# Replacing side chains on a minibinder against a Cache domain protein

A proline at the very end of the target chain offered its backbone to an arginine of a 72-residue, three-helix minibinder. The target was a Cache domain-containing protein from Betaproteobacteria.

Target sequence: MNRFQFFAKASLATLILATGSAVFAGTANDVLPEIKAIAAKPEVIAAVKAQNGKGLTLDAIKAMDSKWIAASGGLPEGKAMMESPVSKALLAAEKAKPYFTETILTDNQGANVAISSMTSDYWQGDEPKFVKAWADGKGDDYIARAKKDESSGAVVSQVSVPVMEGGKAIGTLTIGVNLQALP

Starting binder: SKKEKEIEKSKEEIQDAIFNDKDFSAKQKRILLIATVEGYEELTKKNLTPKEIAEKMKERLEEMVKENPELQ

The two are predicted to dock like this:
């Protein structure tokens, strides 16, 4: 195919989107094993299990989400979450790679368990990064389309993987990948 | 807004076309995808329709392929 004419055939790309689990990351498979290794750490699994065990209702999660959004980064519960041992461990894993940014760990309902930096909301449960990786409890890998990250100015693709235990997903891990920093 | 959703949709379509191209390397795709995200940010600030933005972005990417040795 002539390279400068490939946009004339963009309709074929739409069909491929409907069949693929990995939509976009450029070198998506290079970072996926690293992220899956983080999601498999015992302290990550333990933190997700502990939150799942609280039996939070969706109504309680949405009430916390509303408080979190309204506080615009000032919610004491969010600051306490960032200071938790699992959040600090995730931040350390994130800082070990120049291309990782913004780590979010969720429970089986998409509610934040741990975060490396403050998020705009507490509940991720209606967002593709959770829904696609949770995959109705089966777990799947999901690579989001690239977006401009306004806080850093970098072009970032969010990569989401399930947190797995006993062959089933118990939560999800999302890490932003700075495409400009990839080797 | 409806305009913002149309812009986002066209950006996604261009990104999908780049991602699914069979001739570009992974590194070449990354160059084009970064250029797409940054170009849409710039073009959206102008007084252009969603269709005009998409057409200008496609023209820029095609010019990049012609002029950048890394994309050839």
């Amino acid at each position: 195919m002539n390279r400068f004419q490939f946009f004339a055939k963009a309709s074929l790309a739409t069909l491929i989107l409907a069949t693929g689990s990995a939509v976009f990351a450029g070198t998506a498979n290079d970072v996926l094993p690293e992220i899956k290794a983080i999601a498999a750490k015992p302290e990550v699994i333990a933190a997700v299990k502990a939150q799942n065990g609280k039996g939070l209702t969706l109504d309680a999660i949405k009430a916390m989400d509303s408080k979190w959004i309204a506080a615009s980064g000032g919610l004491p519960e969010g600051k306490a979450m960032m200071e938790s041992p699992v959040s600090k461990a995730l931040l350390a894993a994130e800082k070990a790679k120049p291309y990782f940014t913004e780590t979010i760990l969720t429970d089986n309902q998409g509610a934040n368990v741990a975060i490396s930096s403050m998020t705009s909301d507490y509940w991720q449960g209606d967002e593709p990064k959770f829904v696609k990786a949770w995959a109705d409890g089966k777990g799947d890998d999901y690579i989001a389309r690239a977006k401009k990250d306004e806080s850093s100015g970098a072009v970032v693709s969010q990569v989401s993987v399930p947190v797995m235990e006993g062959g089933k997903a118990i939560g999800t891990l999302t890490i932003g990948v700075n495409l400009q920093a990839l080797p | 807004s409806k305009k913002e959703k149309e812009i986002e949709k066209s950006k996604e379509e261009i990104q999908d076309a780049i991602f699914n191209d069979k001739d570009f390397s992974a590194k070449q795709k990354r160059i084009l995808l970064i250029a797409t995200v940054e170009g849409y940010e710039e073009l959206t600030k102008k007084n252009l329709t969603p269709k005009e933005i998409a057409e200008k972005m496609k023209e820029r990417l095609e010019e990049m392929v012609k002029e950048n040795p890394e994309l050839q």

All structures were modelled, so every binding effect below is a prediction rather than a measurement. Each design was built on and compared with the template, meaning the best binder so far. Replaced residues belong to the binder, and their contact partners to the target.

## Ala17Glu + Phe19Met

In helix 1, Ala17 rested against Phe7, and Phe19 against Val23. The pair of replacements was judged likely to benefit binding and was carried forward. The binder shifted, bringing Glu17 to Phe6, Met19 to Thr27 and Arg30 into a hydrogen bond with the Gly26 backbone. This repositioning may have mattered more than either side chain.

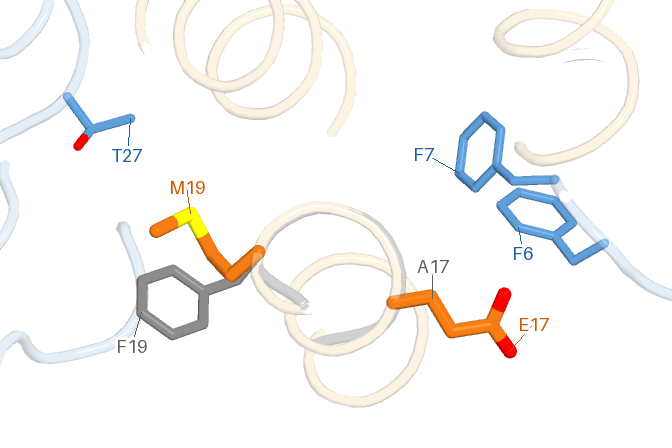
Ala17Glu and Phe19Met near Phe6, Phe7 and Thr27, with old side chains gray, new ones orange and target residues blue. Here and below, any dashes link polar atoms that lie close in one sampled model; the text goes by what most predictions agree on, which may be fewer bonds.

## Lys11Met + Glu13Asp

Neither helix 1 residue had a lasting partner. The prediction was enhanced binding, and this design became the template. Met11 only grazed Ala146 and Asp13 stayed free, but binder Leu33 gained contact with Leu179, suggesting an indirect benefit.

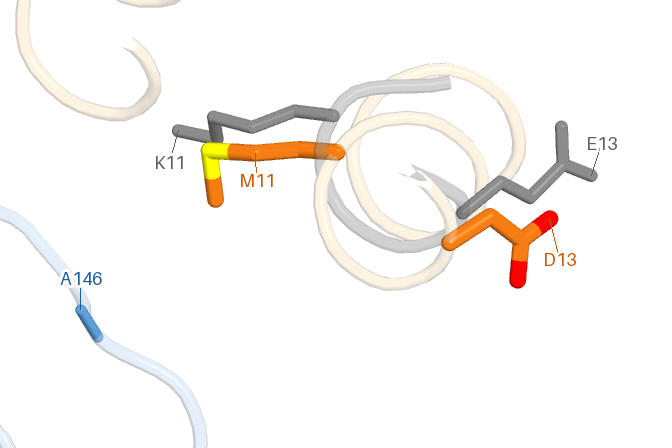
Lys11Met and Glu13Asp with target Ala146.

## Asn20Glu + Val65Ile

In the template, neither Asn20 in helix 1 nor Val65 in helix 3 steadily touched the target. Predicted affinity stayed about the same, so the template was kept. Glu20 reached Leu17, and Ile65 reached Arg3 and Phe6, gains perhaps offset by binder Leu61 leaving Phe6.

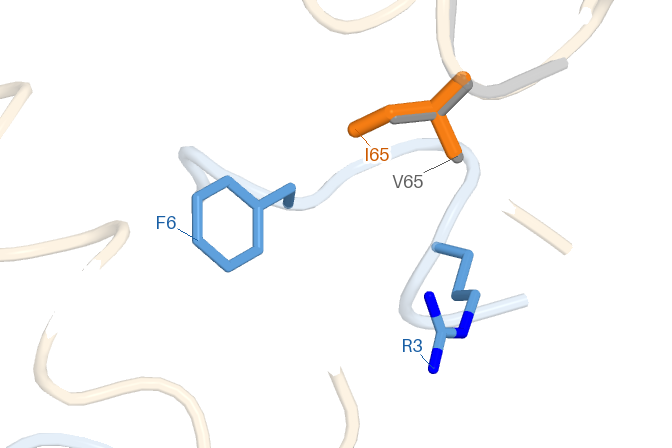
Val65Ile with target Arg3 and Phe6.

## Asp16Leu + Asp23Ile

Asp16 in helix 1 formed a salt bridge with Arg145, while loop residue Asp23 had no regular partner. The variant was computed to be strongly affinity-lowering and was dropped. Neither new side chain engaged the target. Leucine cannot pair with a positive charge, a plausible source of the loss.

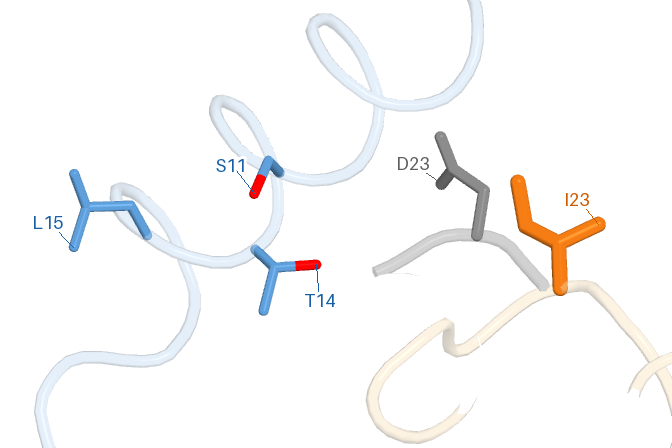
Asp23Ile with target Ser11, Thr14 and Leu15.

## Asp16Leu + Asp21Ala

The same Arg145 partner was replaced alongside Asp21, a loop residue that brushed Phe7. This combination was predicted to be detrimental to binding. Leu16 found Val23, but the binder moved, breaking the Glu12 bridge to Arg145 and the Glu38 hydrogen bond to Gln180. A new bridge from binder Glu8 to Arg145 apparently did not compensate.

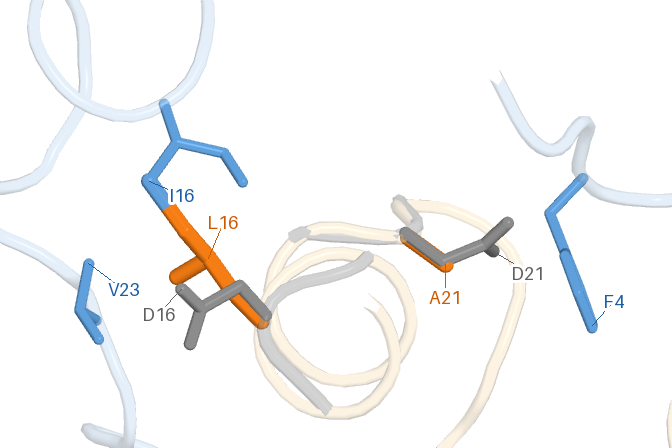
Asp16Leu and Asp21Ala with target Phe4, Ile16 and Val23.

## Glu17Ala + Asn20Glu

By now Glu17, like Asn20, lacked a persistent contact. The prediction was essentially unchanged binding, and the template stood. Neither new residue found a partner, consistent with both positions being peripheral.

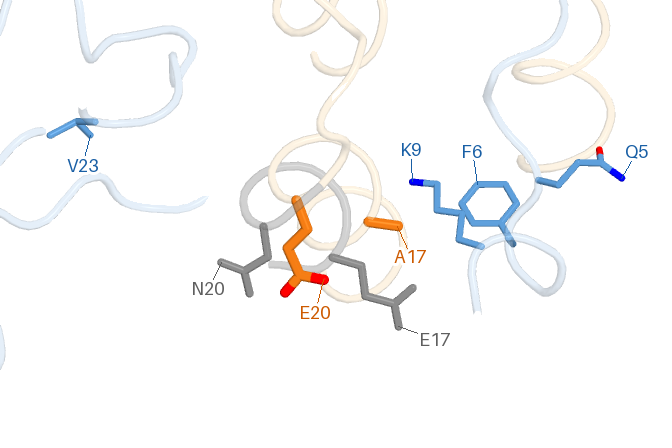
Glu17Ala and Asn20Glu with target Gln5, Phe6, Lys9 and Val23.

## Lys29Met + Arg30Gly

In helix 2, Lys29 skimmed Thr27, while Arg30 lay across Leu179 and Leu182 and hydrogen-bonded to the backbone of the terminal Pro183. Predicted affinity fell sharply. Met29 settled on Thr27, but Gly30 kept none of the arginine's contacts. That loss, and glycine's tendency to loosen helices, probably contributed.

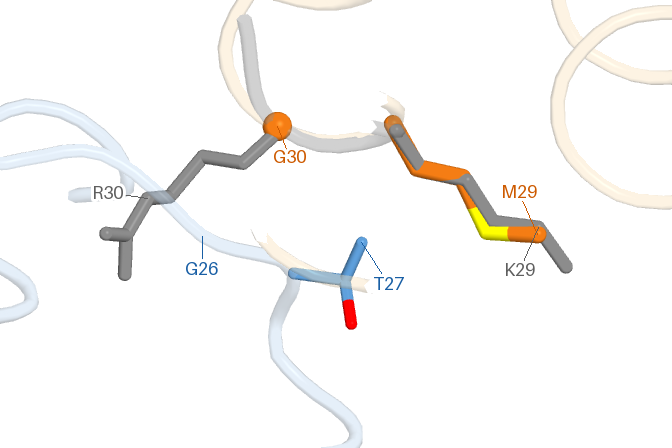
Lys29Met and Arg30Gly with target Gly26 and Thr27.

## Ile14Trp + Val65Trp

Neither Ile14 in helix 1 nor Val65 held a contact in the template. The variant was modelled as affinity-lowering. Trp14 reached Phe7 and Ala10, and Trp65 reached Arg3, Phe4 and Phe7, yet binder Leu61 lost Phe6. The bulky rings may have displaced a better fit.

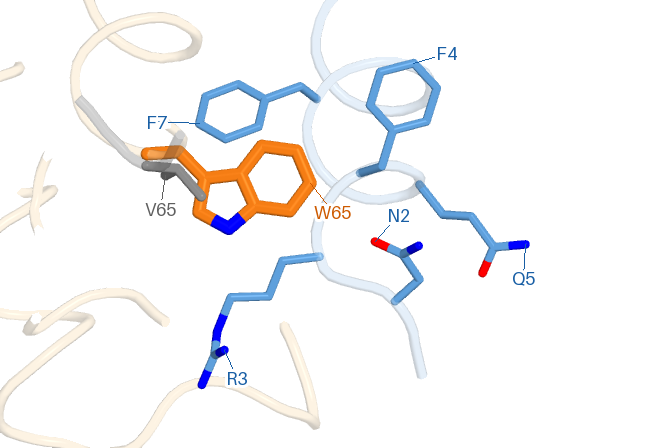
Val65Trp with target Arg3, Phe4 and Phe7.

## Glu8Gln + Ile18Arg

In helix 1, Glu8 lightly touched Lys147 and Ile18 sat against Phe7. The replacements were predicted to be highly detrimental to binding. Neither new residue held the target, and binder Leu61 left Phe6. A charged side chain at position 18 presumably suited this aromatic patch poorly.

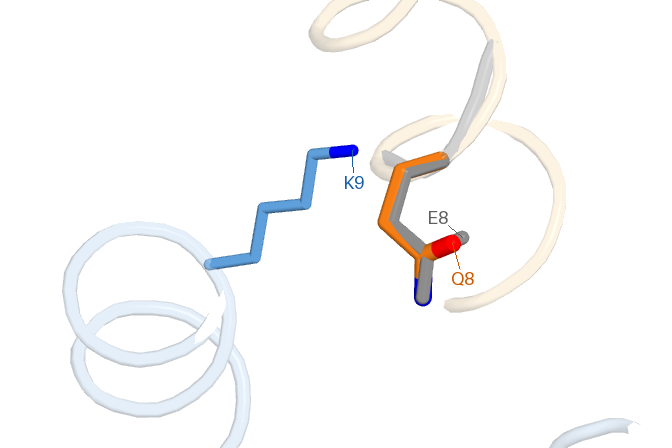
Glu8Gln with target Lys9.

## Glu17Ala + Glu41Ser

Glu17 was free, whereas Glu41 in helix 2 lay against Lys148 and formed a salt bridge with it. The computed effect on binding was negligible, leaving the template in place. Ala17 remained free and Ser41 only grazed Lys148 and Glu150. The bridge seemed dispensable, as is common when water competes for the charges.

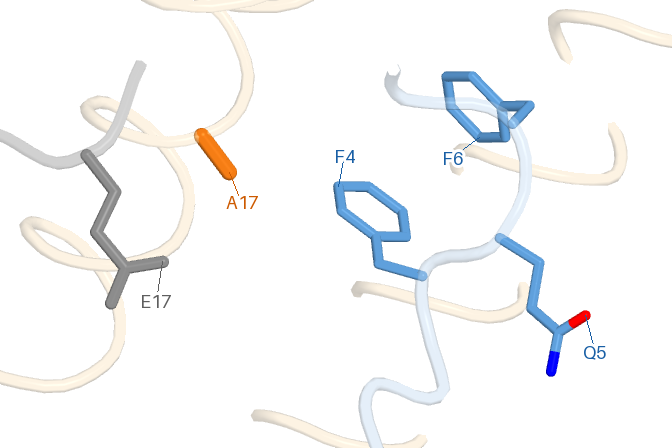
Glu17Ala with target Phe4, Gln5 and Phe6.

## Met11Trp + Glu62Tyr

Met11 brushed Ala146, and Glu62 in helix 3 leaned on Phe6. Predicted affinity went down. Trp11 spread over Arg145, Ala146 and Lys147, but Tyr62 found no partner and binder Glu41 lost its packing against Lys148. The losses may have outweighed the added surface.

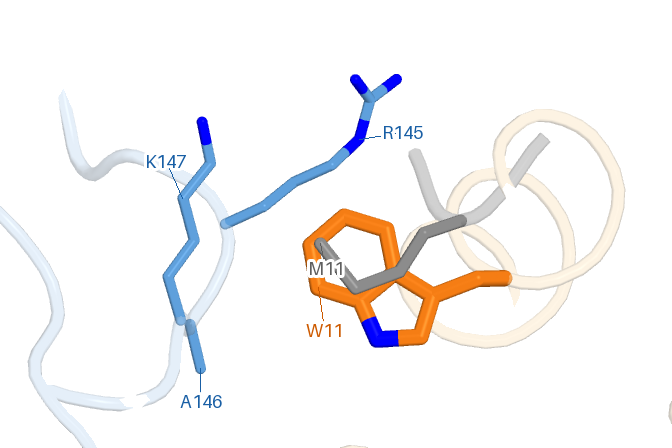
Met11Trp with target Arg145, Ala146 and Lys147.

## Asp16Pro + Ile18Glu

Asp16 paired with Arg145, and Ile18 contacted Phe7. The variant was predicted to be severely affinity-lowering. It could not be placed reliably on the target, so its contacts were unknown. Proline may have distorted helix 1 while glutamate put a charge where nonpolar packing had been.

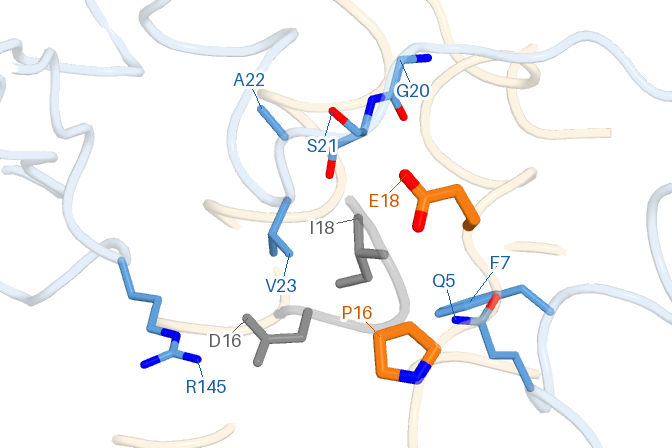
Asp16Pro and Ile18Glu laid onto the template's pose, with target Phe7, Val23 and Arg145.

## Asp23Gly + Leu61Phe

Asp23 was unengaged, while Leu61 in helix 3 touched both Phe6 and Phe7. These replacements were expected to harm binding. Gly23 just reached Lys9, and Phe61 retained only Phe7. A flat ring perhaps fitted less well than branched leucine, although a looser loop could also have contributed.

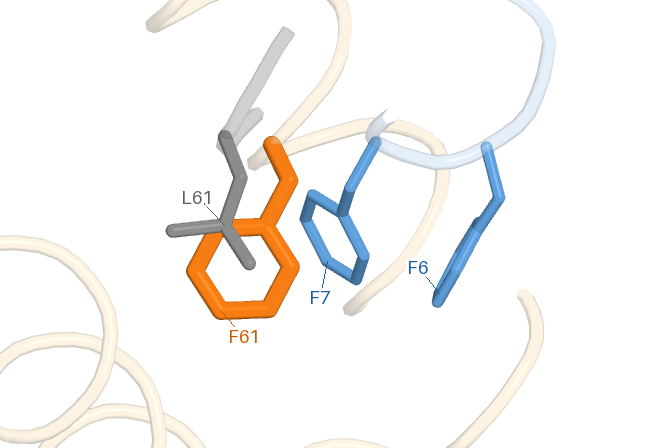
Leu61Phe with target Phe6 and Phe7.

## Phe24Trp + Arg30Ile

Binder loop residue Phe24 rested on Phe7, and Arg30 held Leu179, Leu182 and Pro183. The prediction was greatly reduced binding. Trp24 moved to Arg3 and Phe4, while Ile30 kept both leucines but lost the hydrogen bond. Either the missing bond or the departure from Phe7 could explain the decline.

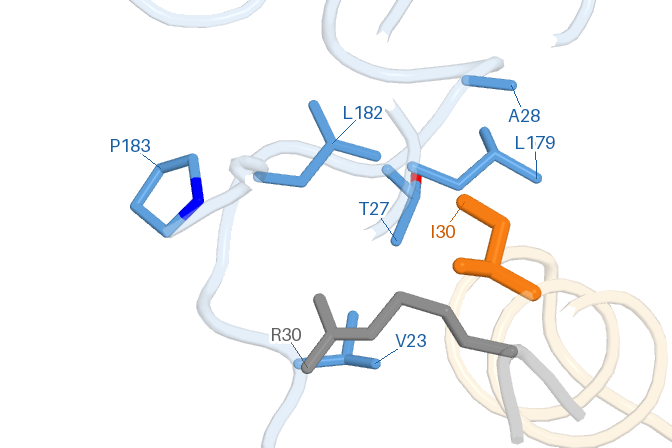
Arg30Ile with target Leu179, Leu182 and Pro183.

## Gln15Met + Leu33Asn

Gln15 in helix 1 hydrogen-bonded to the Ala146 backbone, and Leu33 in helix 2 lay against Leu179. Predicted affinity dropped steeply, and no dependable bound arrangement emerged. Both replacements plausibly mismatched their partners: methionine cannot donate glutamine's hydrogen bond, and polar asparagine is a poor neighbor for leucine.

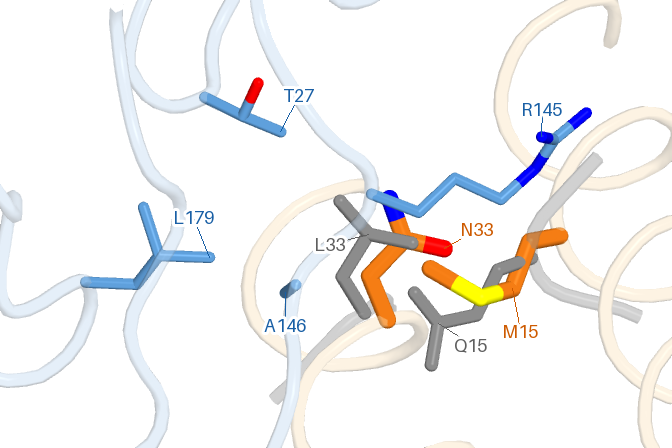
Gln15Met and Leu33Asn with target Ala146 and Leu179.

## Glu17Tyr + Val65Trp

Both original residues lacked stable partners. The variant was computed to be affinity-lowering. The binder shifted, with Tyr17 meeting Phe4 and Trp65 making no lasting contact. These contacts did not explain the decline.

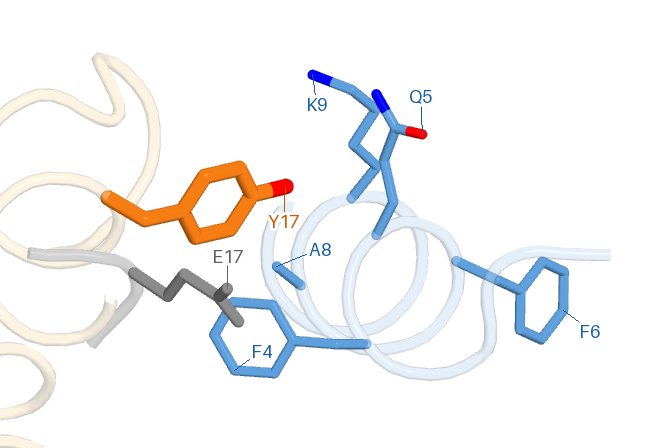
Glu17Tyr with target Phe4, Gln5 and Phe6.

## Glu17Tyr + Leu61Glu

Here the free Glu17 was replaced together with Leu61, the partner of Phe6 and Phe7. The pair was predicted to be very damaging to binding, and the binder's placement was uncertain. Tyr17 had accompanied a smaller loss in the previous design, so suspicion fell on the charge introduced beside the aromatic rings.

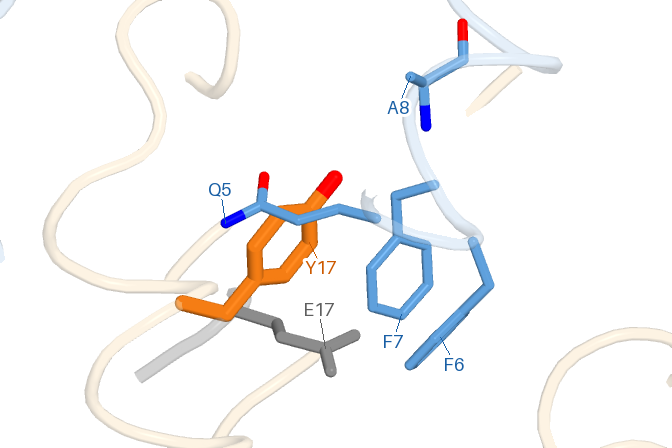
Glu17Tyr laid onto the template's pose, with target Gln5, Phe6, Phe7 and Ala8.

## Asp16Leu + Asp21Ile

Asp16 bridged to Arg145, and Asp21 skimmed Phe7. The prediction was much weaker binding. Leu16 turned to Val23 and Ile21 found no partner. Every design that replaced Asp16 fared worse, suggesting that its salt bridge mattered, although it was never changed alone.

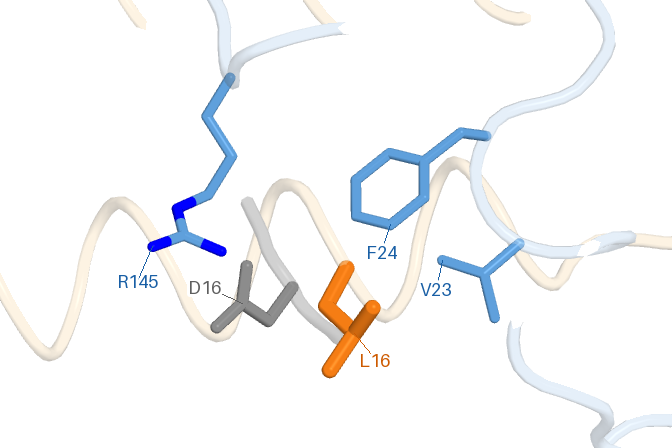
Asp16Leu with target Val23, Phe24 and Arg145.

## Lys11Met + Glu13Asp + Ala17Glu + Phe19Met

The best design carried only the replacements from the first two designs. It was predicted to bind far better than the starting binder, with a confidently modelled interface.

Final binder: SKKEKEIEKSMEDIQDEIMNDKDFSAKQKRILLIATVEGYEELTKKNLTPKEIAEKMKERLEEMVKENPELQ

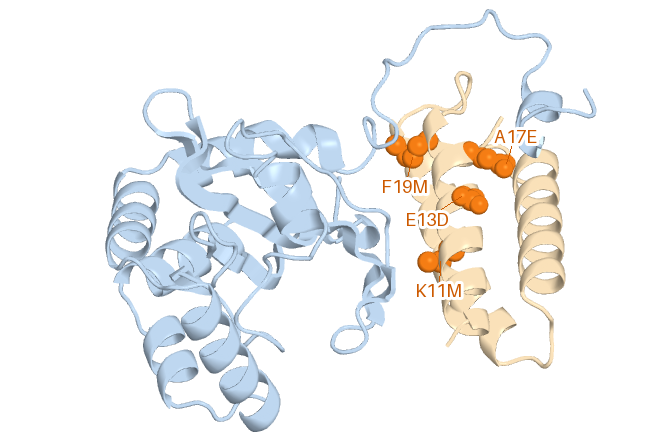
The final complex, with the target pale blue, the binder pale orange and side chains that differ from the start as orange spheres.

## What the predictions favored

Because replacements came in pairs, each position's role remained an inference. On helix 1, the predictions favored acidic Glu12 and Asp16 facing target Arg145, and the Gln15 amide bonding to the Ala146 backbone. On helix 2, they favored nonpolar Leu33 against Leu179, and an Arg30 able both to cover Leu179 and Leu182 and to bond to Pro183. Binder Ile34 and Val37 added packing around Val155 but, like Glu12, were never varied. The target's Phe6 and Phe7 patch was best served by the hydrophobic Ile18, Phe24 and Leu61.

Binder positions 17, 20, 41 and 65 tolerated some modest changes. The predictions argued against losing the acid at 16 or the arginine at 30, placing charge at 18 or 61, putting proline or glycine in the contact helices, and adding large aromatic rings, even when those made new contacts.